# Designing a nanobody against a CGNR zinc finger protein

The helical site considered here, on a zinc finger CGNR domain-containing protein from Bacillales, mixes acidic, basic and nonpolar side chains. A binder has to cover the nonpolar surface while compensating nearby charges for the water they lose. Every structure and binding outcome in this document comes from computation rather than experiment.

Target sequence: MEYYNELWFSFTFDLLNSYDPYYEEPERLDSPEQLNNLLQKYGVLCDETVALKELTAVRAYRDRLRDLIISGSDEQLGEFLTESELRSPLRPRLNAQGDGNFRYVYNPPDKNTGSLADRILAVCSRTLGRELTLYGRPRLKVCVSDPCREIFSDHSKNGLQRFCSKRCSTRYHVKKHRESQ

Starting nanobody (VHH) sequence: QVQLVESGGSLVQPGGSLRLSCAASGRSISVYDMGWFRQAPGKEREFVAAIRGGSGSTNYADSAKGRFTLSRDNTKNTVYLQMNSLKPDDTAVYYCAADLYAANIRVPEFYEYWGQGTQVTVSS

Backbone model:
Amino acid sequence: MEYYNELWFSFTFDLLNSYDPYYEEPERLDSPEQLNNLLQKYGVLCDETVALKELTAVRAYRDRLRDLIISGSDEQLGEFLTESELRSPLRPRLNAQGDGNFRYVYNPPDKNTGSLADRILAVCSRTLGRELTLYGRPRLKVCVSDPCREIFSDHSKNGLQRFCSKRCSTRYHVKKHRESQ
Amino acid sequence: QVQLVESGGSLVQPGGSLRLSCAASGRSISVYDMGWFRQAPGKEREFVAAIRGGSGSTNYADSAKGRFTLSRDNTKNTVYLQMNSLKPDDTAVYYCAADLYAANIRVPEFYEYWGQGTQVTVSS
Repeated sequence: MEYYNELWFSFTFDLLNSYDPYYEEPERLDSPEQLNNLLQKYGVLCDETVALKELTAVRAYRDRLRDLIISGSDEQLGEFLTESELRSPLRPRLNAQGDGNFRYVYNPPDKNTGSLADRILAVCSRTLGRELTLYGRPRLKVCVSDPCREIFSDHSKNGLQRFCSKRCSTRYHVKKHRESQ
Repeated sequence: QVQLVESGGSLVQPGGSLRLSCAASGRSISVYDMGWFRQAPGKEREFVAAIRGGSGSTNYADSAKGRFTLSRDNTKNTVYLQMNSLKPDDTAVYYCAADLYAANIRVPEFYEYWGQGTQVTVSS
């Protein structure tokens, strides 16, 4: 079993949702400083200077990954995540838990293995790979409450979550009630 | 690592046709952005055509539209550039390039992997 990194989970989904074409200000990563702030918020690879080249690469990755999640095949998504991680591989450790159980813990790629962008992408790709192996493709979803297009992972017991938030759920049901009148 | 080997370049007469191949090894190219660029003597490398990983959507330079067709065969791990109605101005070394997520598929600097090139000469 792999250690579940909640900070990497939150970082990865905030990165995926840093662009949403249905909002007035769709791009929320429009400077190296904003990407640095995101890295600092979750403690991900936050000891490095973010250059414009790194921002450009991270946005290209995010955009491709959103496209694959929304409309790509399982095989395309799996292959893309695999290739992304191989560019700058994470460093696994097998940690004893003190009860006879063991867990894998993954450390970020070494600075010497690739660019900052490649190492960020490896963290995100491992995180999404864990979500896919633990919960499966049907639980990696896009919010259905127009105009929201946020990507989320459905961790509910029944797998029937349709909205990224209660606010989006309320908006959807209010709209549907009006349309039925 | 992705390794790219171009083939199919030759000498042809104006109006002729050629098919260039770019065989990839090391990794599957199905999710890679794949591009063709060319360089004439004394000029900078310029965009010809590209195909997006995943979606398979294609993009062509104005000089290539209507004459060149880019295709990908994932079972052979190869991309092809079918070049018809060739003109002397098409004379160049043609390069295949690949990148996992090129920010701009028309710009050479966004491609990580490059082939060695294949010479195309269009001359009467």

Numbering runs sequentially along each chain, without an antibody scheme. At the start, the binder's CDR1 loop meets target R64, Q76, E79, F80, E83 and L86, while CDR2 lies by target R64 and Q76. CDR3 covers a largely nonpolar patch including target A57, A60, Y61, F80 and L121, and pairs with target R87. All substitutions are in the binder, and each variant is built on and compared with the best design so far.

Variant 1. Hypothetically, would D99E make this nanobody worse or better at binding the target? Prediction: Better. In CDR3, both aspartate and glutamate form a salt bridge with target R87, and binder Y101 stops packing against that arginine. The extra methylene may let the charges meet in a more comfortable geometry. D99E is carried forward.

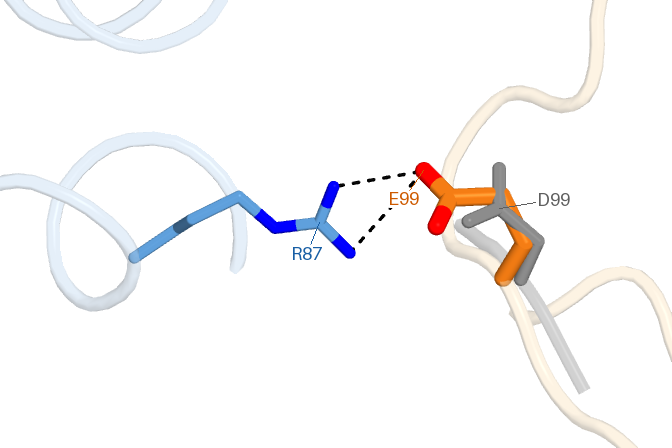
D99E beside target R87, with the old side chain in gray, the new one in orange and the target in blue. Throughout, dashed lines are the polar contacts of just the one model drawn; a bond that most other predictions lack is treated as absent in the text.

Variant 2. Is S28N a favourable change for binding? Prediction: No, unfavourable. In the best design so far, this CDR1 serine only grazes target E79, whereas asparagine packs against it. The added contact does not explain the loss, though partly burying an amide without a hydrogen bond could be costly. S28 stays.

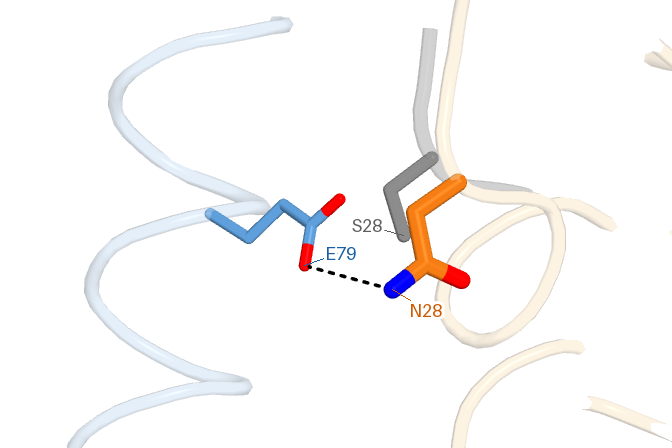
S28N beside target E79.

Variant 3. What does Y101F do to affinity? Prediction: Nothing meaningful; affinity holds about steady. Either CDR3 ring rests against target A57, A60, Y61 and L121. Phenylalanine gives up the hydrogen bond to target D118 but adds packing with target F80 and R87, plausibly an even trade. Y101 stays.

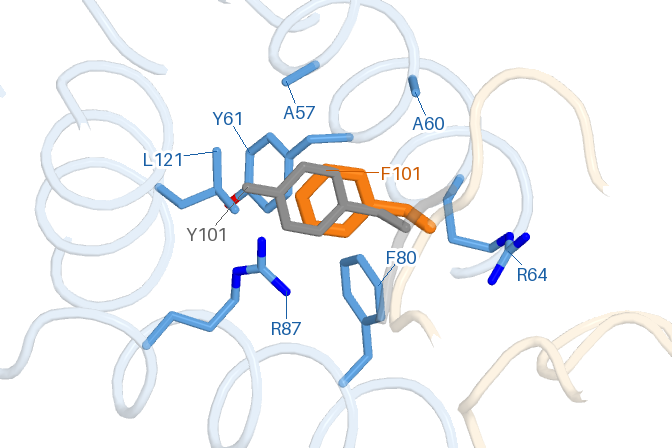
Y101F among target A57, A60, Y61, F80, R87 and L121.

Variant 4. What is the expected effect of S30R/G54N? Prediction: Expected to enhance binding. In CDR1, a serine that hardly reaches target E79 becomes an arginine that packs against it and forms a salt bridge. In CDR2, asparagine retains glycine's backbone hydrogen bond to target Q76, adds hydrogen bonds to target R64 and D67, and lies against target R64 and L68. Target F80 also trades contact with binder V31 for contact with binder Y101. Both new side chains find complementary partners, so either or both could supply the gain. Both are carried forward.

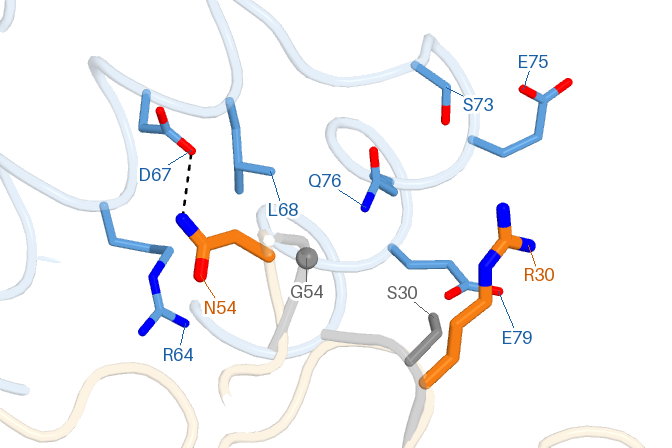
S30R/G54N with target R64, D67, L68, Q76 and E79.

Variant 5. Would Y32G/D33E/A103H make binding worse or better? Prediction: Far worse. The variant cannot be placed reliably on the target, so only the old contacts offer clues. In CDR1, glycine removes a tyrosine that packs against and hydrogen-bonds to target E83, and glutamate lengthens the acid paired with target R64. In CDR3, histidine adds bulk where alanine just brushes target T56 and A60. Any of these could contribute, and none is kept.

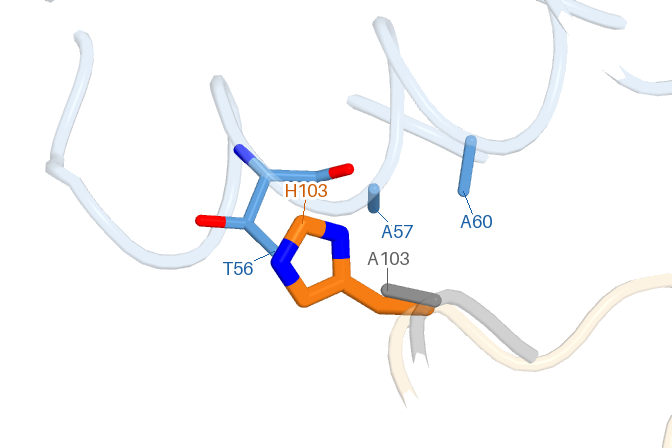
A103H near target T56, A57 and A60, with the variant laid onto the earlier design's pose.

Variant 6. Could V31L/R52W/L100R be a favourable change? Prediction: No, strongly unfavourable. No dependable binding arrangement emerges. Beforehand, binder V31 touches target Q76 and E79, and binder L100 nestles against target F80, E83 and S84. Arginine may be hard to accommodate in leucine's place, and although tryptophan removes a CDR2 positive charge near target R64, it brings a bulky ring. The effects cannot be separated, and all three substitutions are dropped.

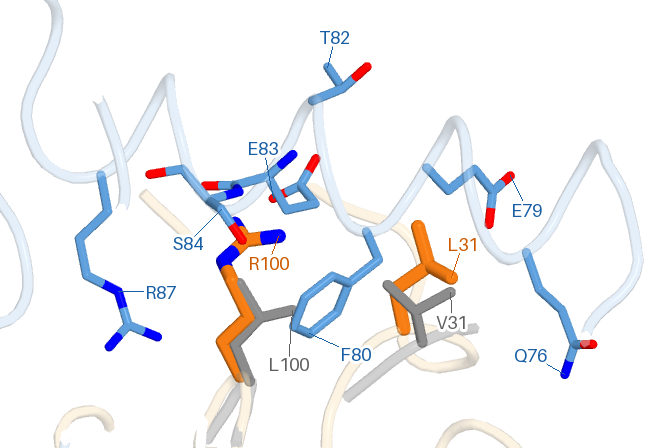
V31L/L100R overlaid on the earlier design's pose, near target Q76, E79, F80, E83 and S84.

Variant 7. How does F110K affect affinity? Prediction: Lowers it sharply. The CDR3 phenylalanine rests on target T56, while lysine finds no lasting partner on the target. One lost contact hardly explains so large a drop; the ring may also support the shape of the loop in a way that a flexible, charged chain cannot. F110 stays.

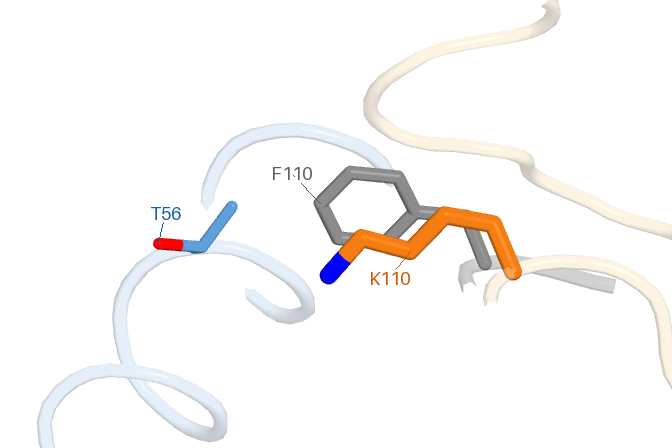
F110K beside target T56.

Variant 8. What effect should R27D/R30Y/N54W have? Prediction: Expected to diminish binding greatly. The binder's position becomes uncertain. Binder R27 and R30 normally form salt bridges with target E83 and E79, so the variant removes both positive charges and puts an acid in a loop that faces acids. Tryptophan also lacks the amide with which binder N54 engages target R64 and D67. Lost polar complementarity is a likely cause, and nothing is kept.

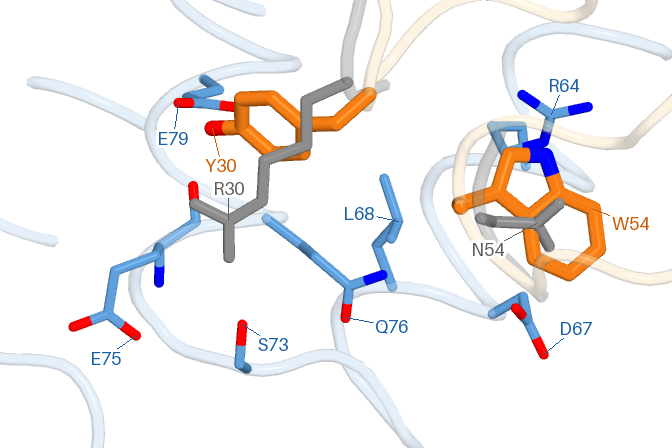
R30Y/N54W on the earlier design's pose, with target R64, D67, Q76 and E79.

Variant 9. Would the nanobody bind worse or better with R30G/N54S/Y101R? Prediction: Much worse. The modelled complex is too uncertain to read new contacts from. Glycine cannot make the salt bridge to target E79, serine may be too short to link target R64 and D67, and arginine replaces the ring on the nonpolar patch with a charge. Each is a plausible liability, and all are discarded.

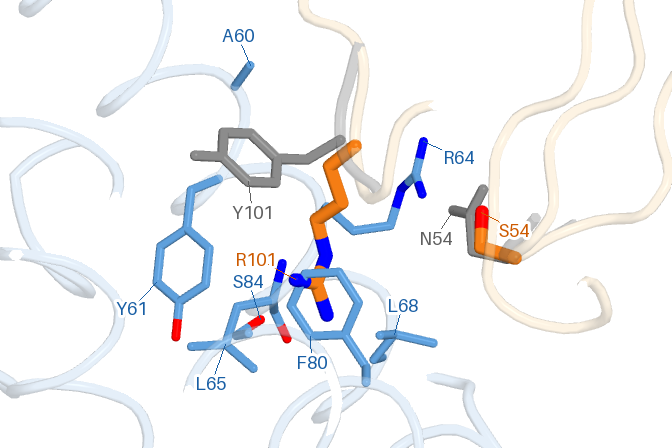
N54S/Y101R laid onto the earlier design's pose, among target A60, Y61, R64, L68 and F80.

Variant 10. Does Y32W/A102L favour binding? Prediction: No, it is very unfavourable. Tryptophan only skims target E83 and R87, losing tyrosine's hydrogen bond and packing with E83. In CDR3, leucine makes as little contact with target A60 as alanine does. Binder V31 regains target F80, but binder F110 loses target T56, suggesting that the added bulk shifts the fit. Neither substitution is kept.

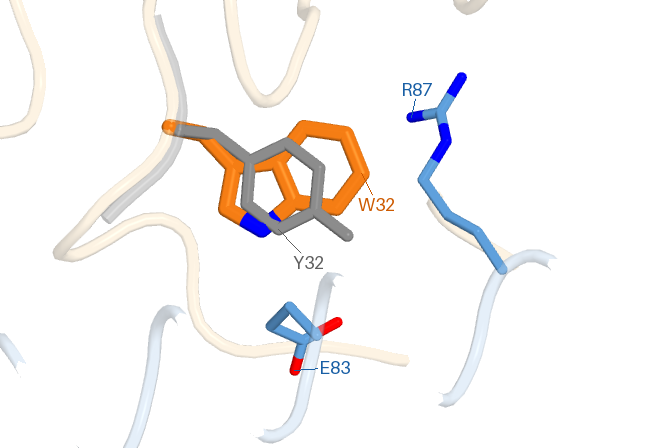
Y32W beside target E83 and R87.

Variant 11. What does S28I/Y32F/R52K do to affinity? Prediction: Lowers it. Isoleucine makes only glancing contact with target E79 and E83, and lysine leaves a positive charge near target R64. Phenylalanine still lies against target E83 but cannot hydrogen-bond to it. That loss may outweigh a new hydrogen bond from binder Y101 to target R87, although Y32F is not tested alone. The best design so far stands.

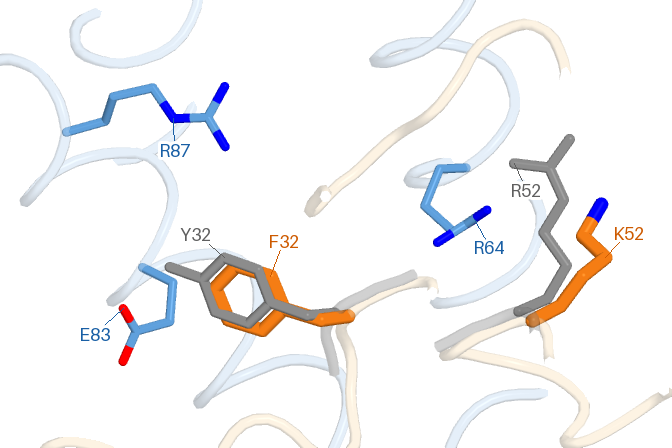
Y32F/R52K with target R64, E83 and R87.

Variant 12. What is the expected effect of R27K/D33L/N54D? Prediction: Expected to weaken binding severely. There is no trustworthy placement for this variant. Lysine preserves the charge facing target E83, but leucine cannot form the salt bridge to target R64. Aspartate replaces a hydrogen-bond donor near target D67 with a potentially repulsive negative charge. None of the three is carried forward.

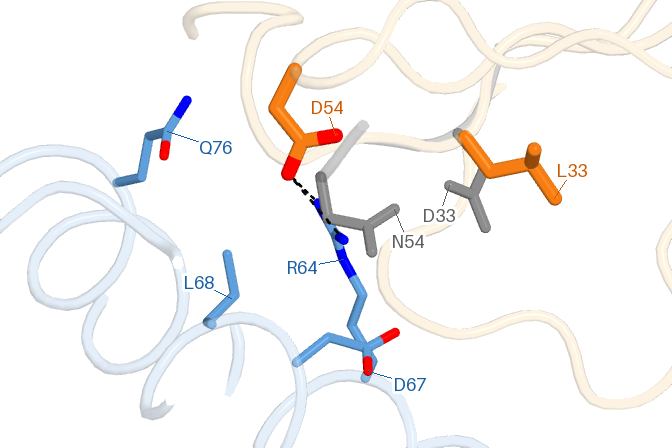
D33L/N54D with target R64, D67, L68 and Q76.

Variant 13. Hypothetically, would V31I/Y101F/E112A leave binding worse or better? Prediction: Better. Isoleucine holds on to target Q76 and E79 and also reaches target F80. Phenylalanine exchanges the hydrogen bond to target D118 for packing against target R64 and R87. In CDR3, E112 by now has only marginal contact with target R87, as does alanine. Fuller nonpolar packing may explain the gain, though Y101F alone is neutral in variant 3. All three are carried forward.

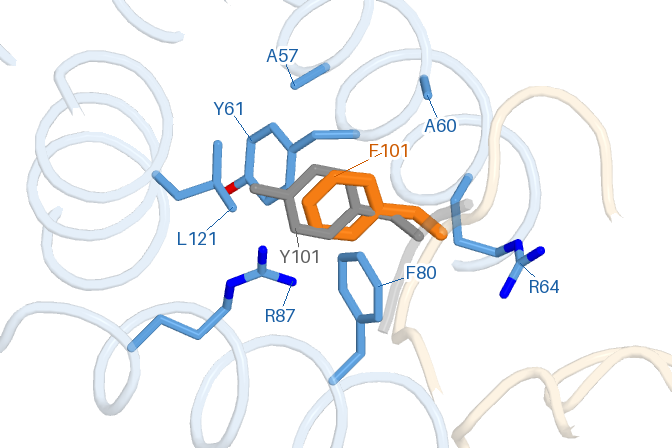
Y101F surrounded by target A57, A60, Y61, R64, F80, R87 and L121.

Variant 14. Is the reversal F101Y a favourable change? Prediction: Neutral, neither favourable nor harmful. Tyrosine recovers the hydrogen bond to target D118 but gives up packing with target R64, F80 and R87, and binder R30 no longer packs against target E79. The two rings again seem interchangeable, which points to V31I, E112A or both as the source of the preceding gain. F101 stays.

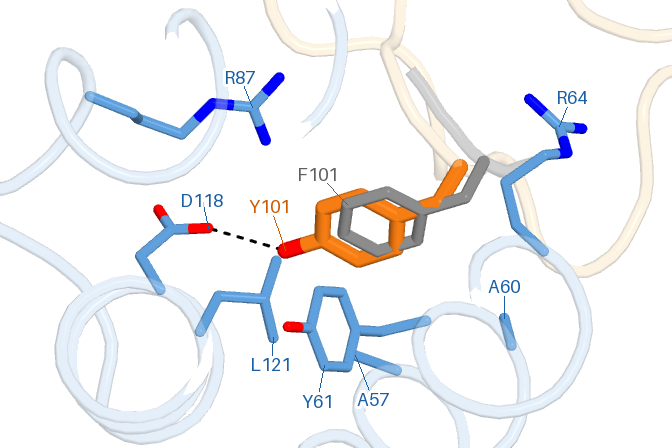
F101Y with target A57, A60, Y61, D118 and L121.

Variant 15. What happens to affinity with I31V/D33N/N54H? Prediction: It falls steeply. The model settles on no reliable orientation. Valine shortens the side chain that reaches target F80, asparagine neutralises the partner of target R64, and histidine may fail to reproduce the hydrogen bond to target D67. Modest changes in size can thus threaten several interactions at once. All three are dropped.

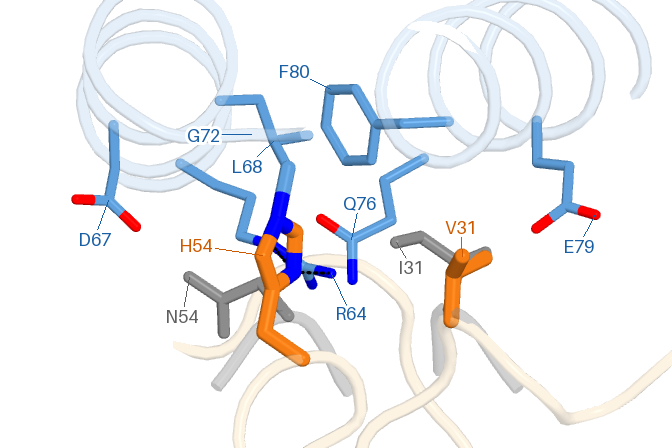
I31V/N54H with target R64, D67, Q76, E79 and F80.

Variant 16. How is R30H/F110R expected to affect binding? Prediction: Expected to diminish it greatly. Histidine loses the salt bridge and packing with target E79 and gains no stable contact. The binder adopts a different pose, in which R110 pairs with target D14 and E150, whereas F110 rests on target T56. New salt bridges apparently do not repay the loss of the original arrangement. Neither substitution is kept.

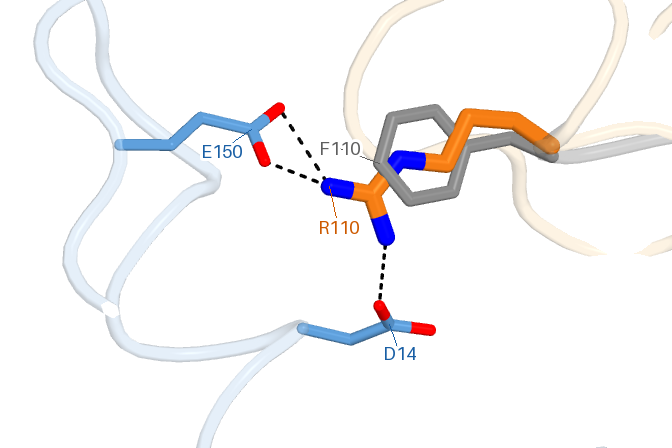
F110R with target D14 and E150, with the old binder laid onto the new pose.

Variant 17. Would S28R/L100T/F101Y be favourable for binding? Prediction: No, highly unfavourable. How this variant would sit on the target is unclear. F101Y alone is neutral, so suspicion falls on the other two substitutions. Threonine is shorter and more polar than the leucine covering target F80, E83 and S84, while arginine adds bulk and charge where serine scarcely meets target E79. None is kept.

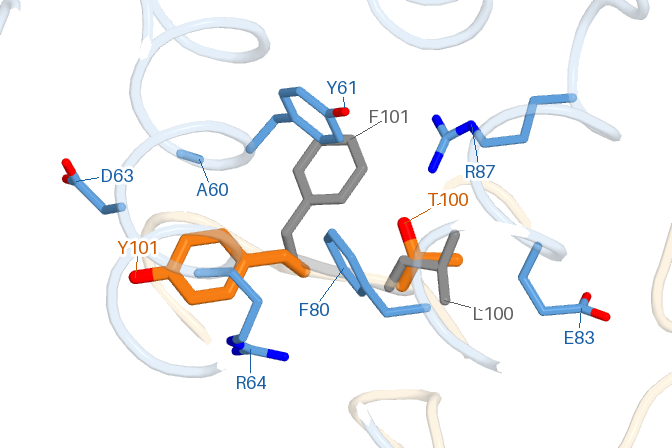
L100T/F101Y on the earlier design's pose, near target A60, Y61, R64, F80 and E83.

The best design overall is variant 13, which carries S30R/V31I/G54N/D99E/Y101F/E112A. It is predicted to bind far better than the starting nanobody, with moderate confidence in the modelled interface.

Final sequence: QVQLVESGGSLVQPGGSLRLSCAASGRSIRIYDMGWFRQAPGKEREFVAAIRGNSGSTNYADSAKGRFTLSRDNTKNTVYLQMNSLKPDDTAVYYCAAELFAANIRVPEFYAYWGQGTQVTVSS

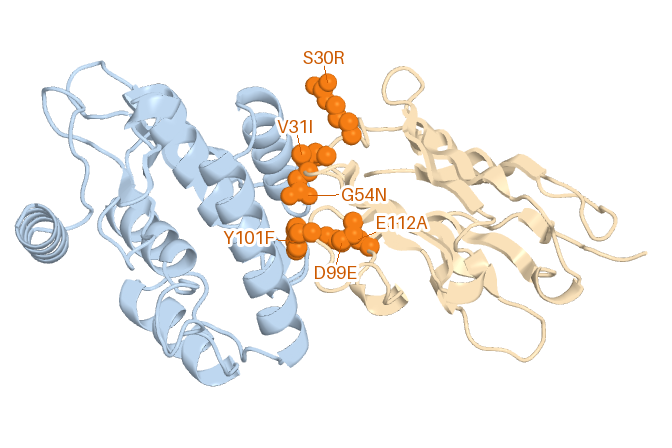
The whole final complex, with the target in pale blue, the binder in pale orange and the side chains that differ from the start as orange spheres.

For this target, the predictions favour nonpolar packing supported by matched charges. The packing comes from binder I31 and L100 against target F80, either phenylalanine or tyrosine at binder position 101, and binder F110 against target T56. Binder R27 and R30 meet target E83 and E79, while binder D33 and E99 meet target R64 and R87. Binder Y32 and N54 add hydrogen bonds to target E83 and D67.

Single substitutions support glutamate over aspartate at binder position 99, serine over asparagine at 28, either ring at 101 and phenylalanine over lysine at 110; the other preferences are inferred from contacts and combined changes. On that evidence, the predictions argue against removing the paired charges, replacing binder Y32 or N54, or putting a positive charge at binder positions 100, 101 or 110.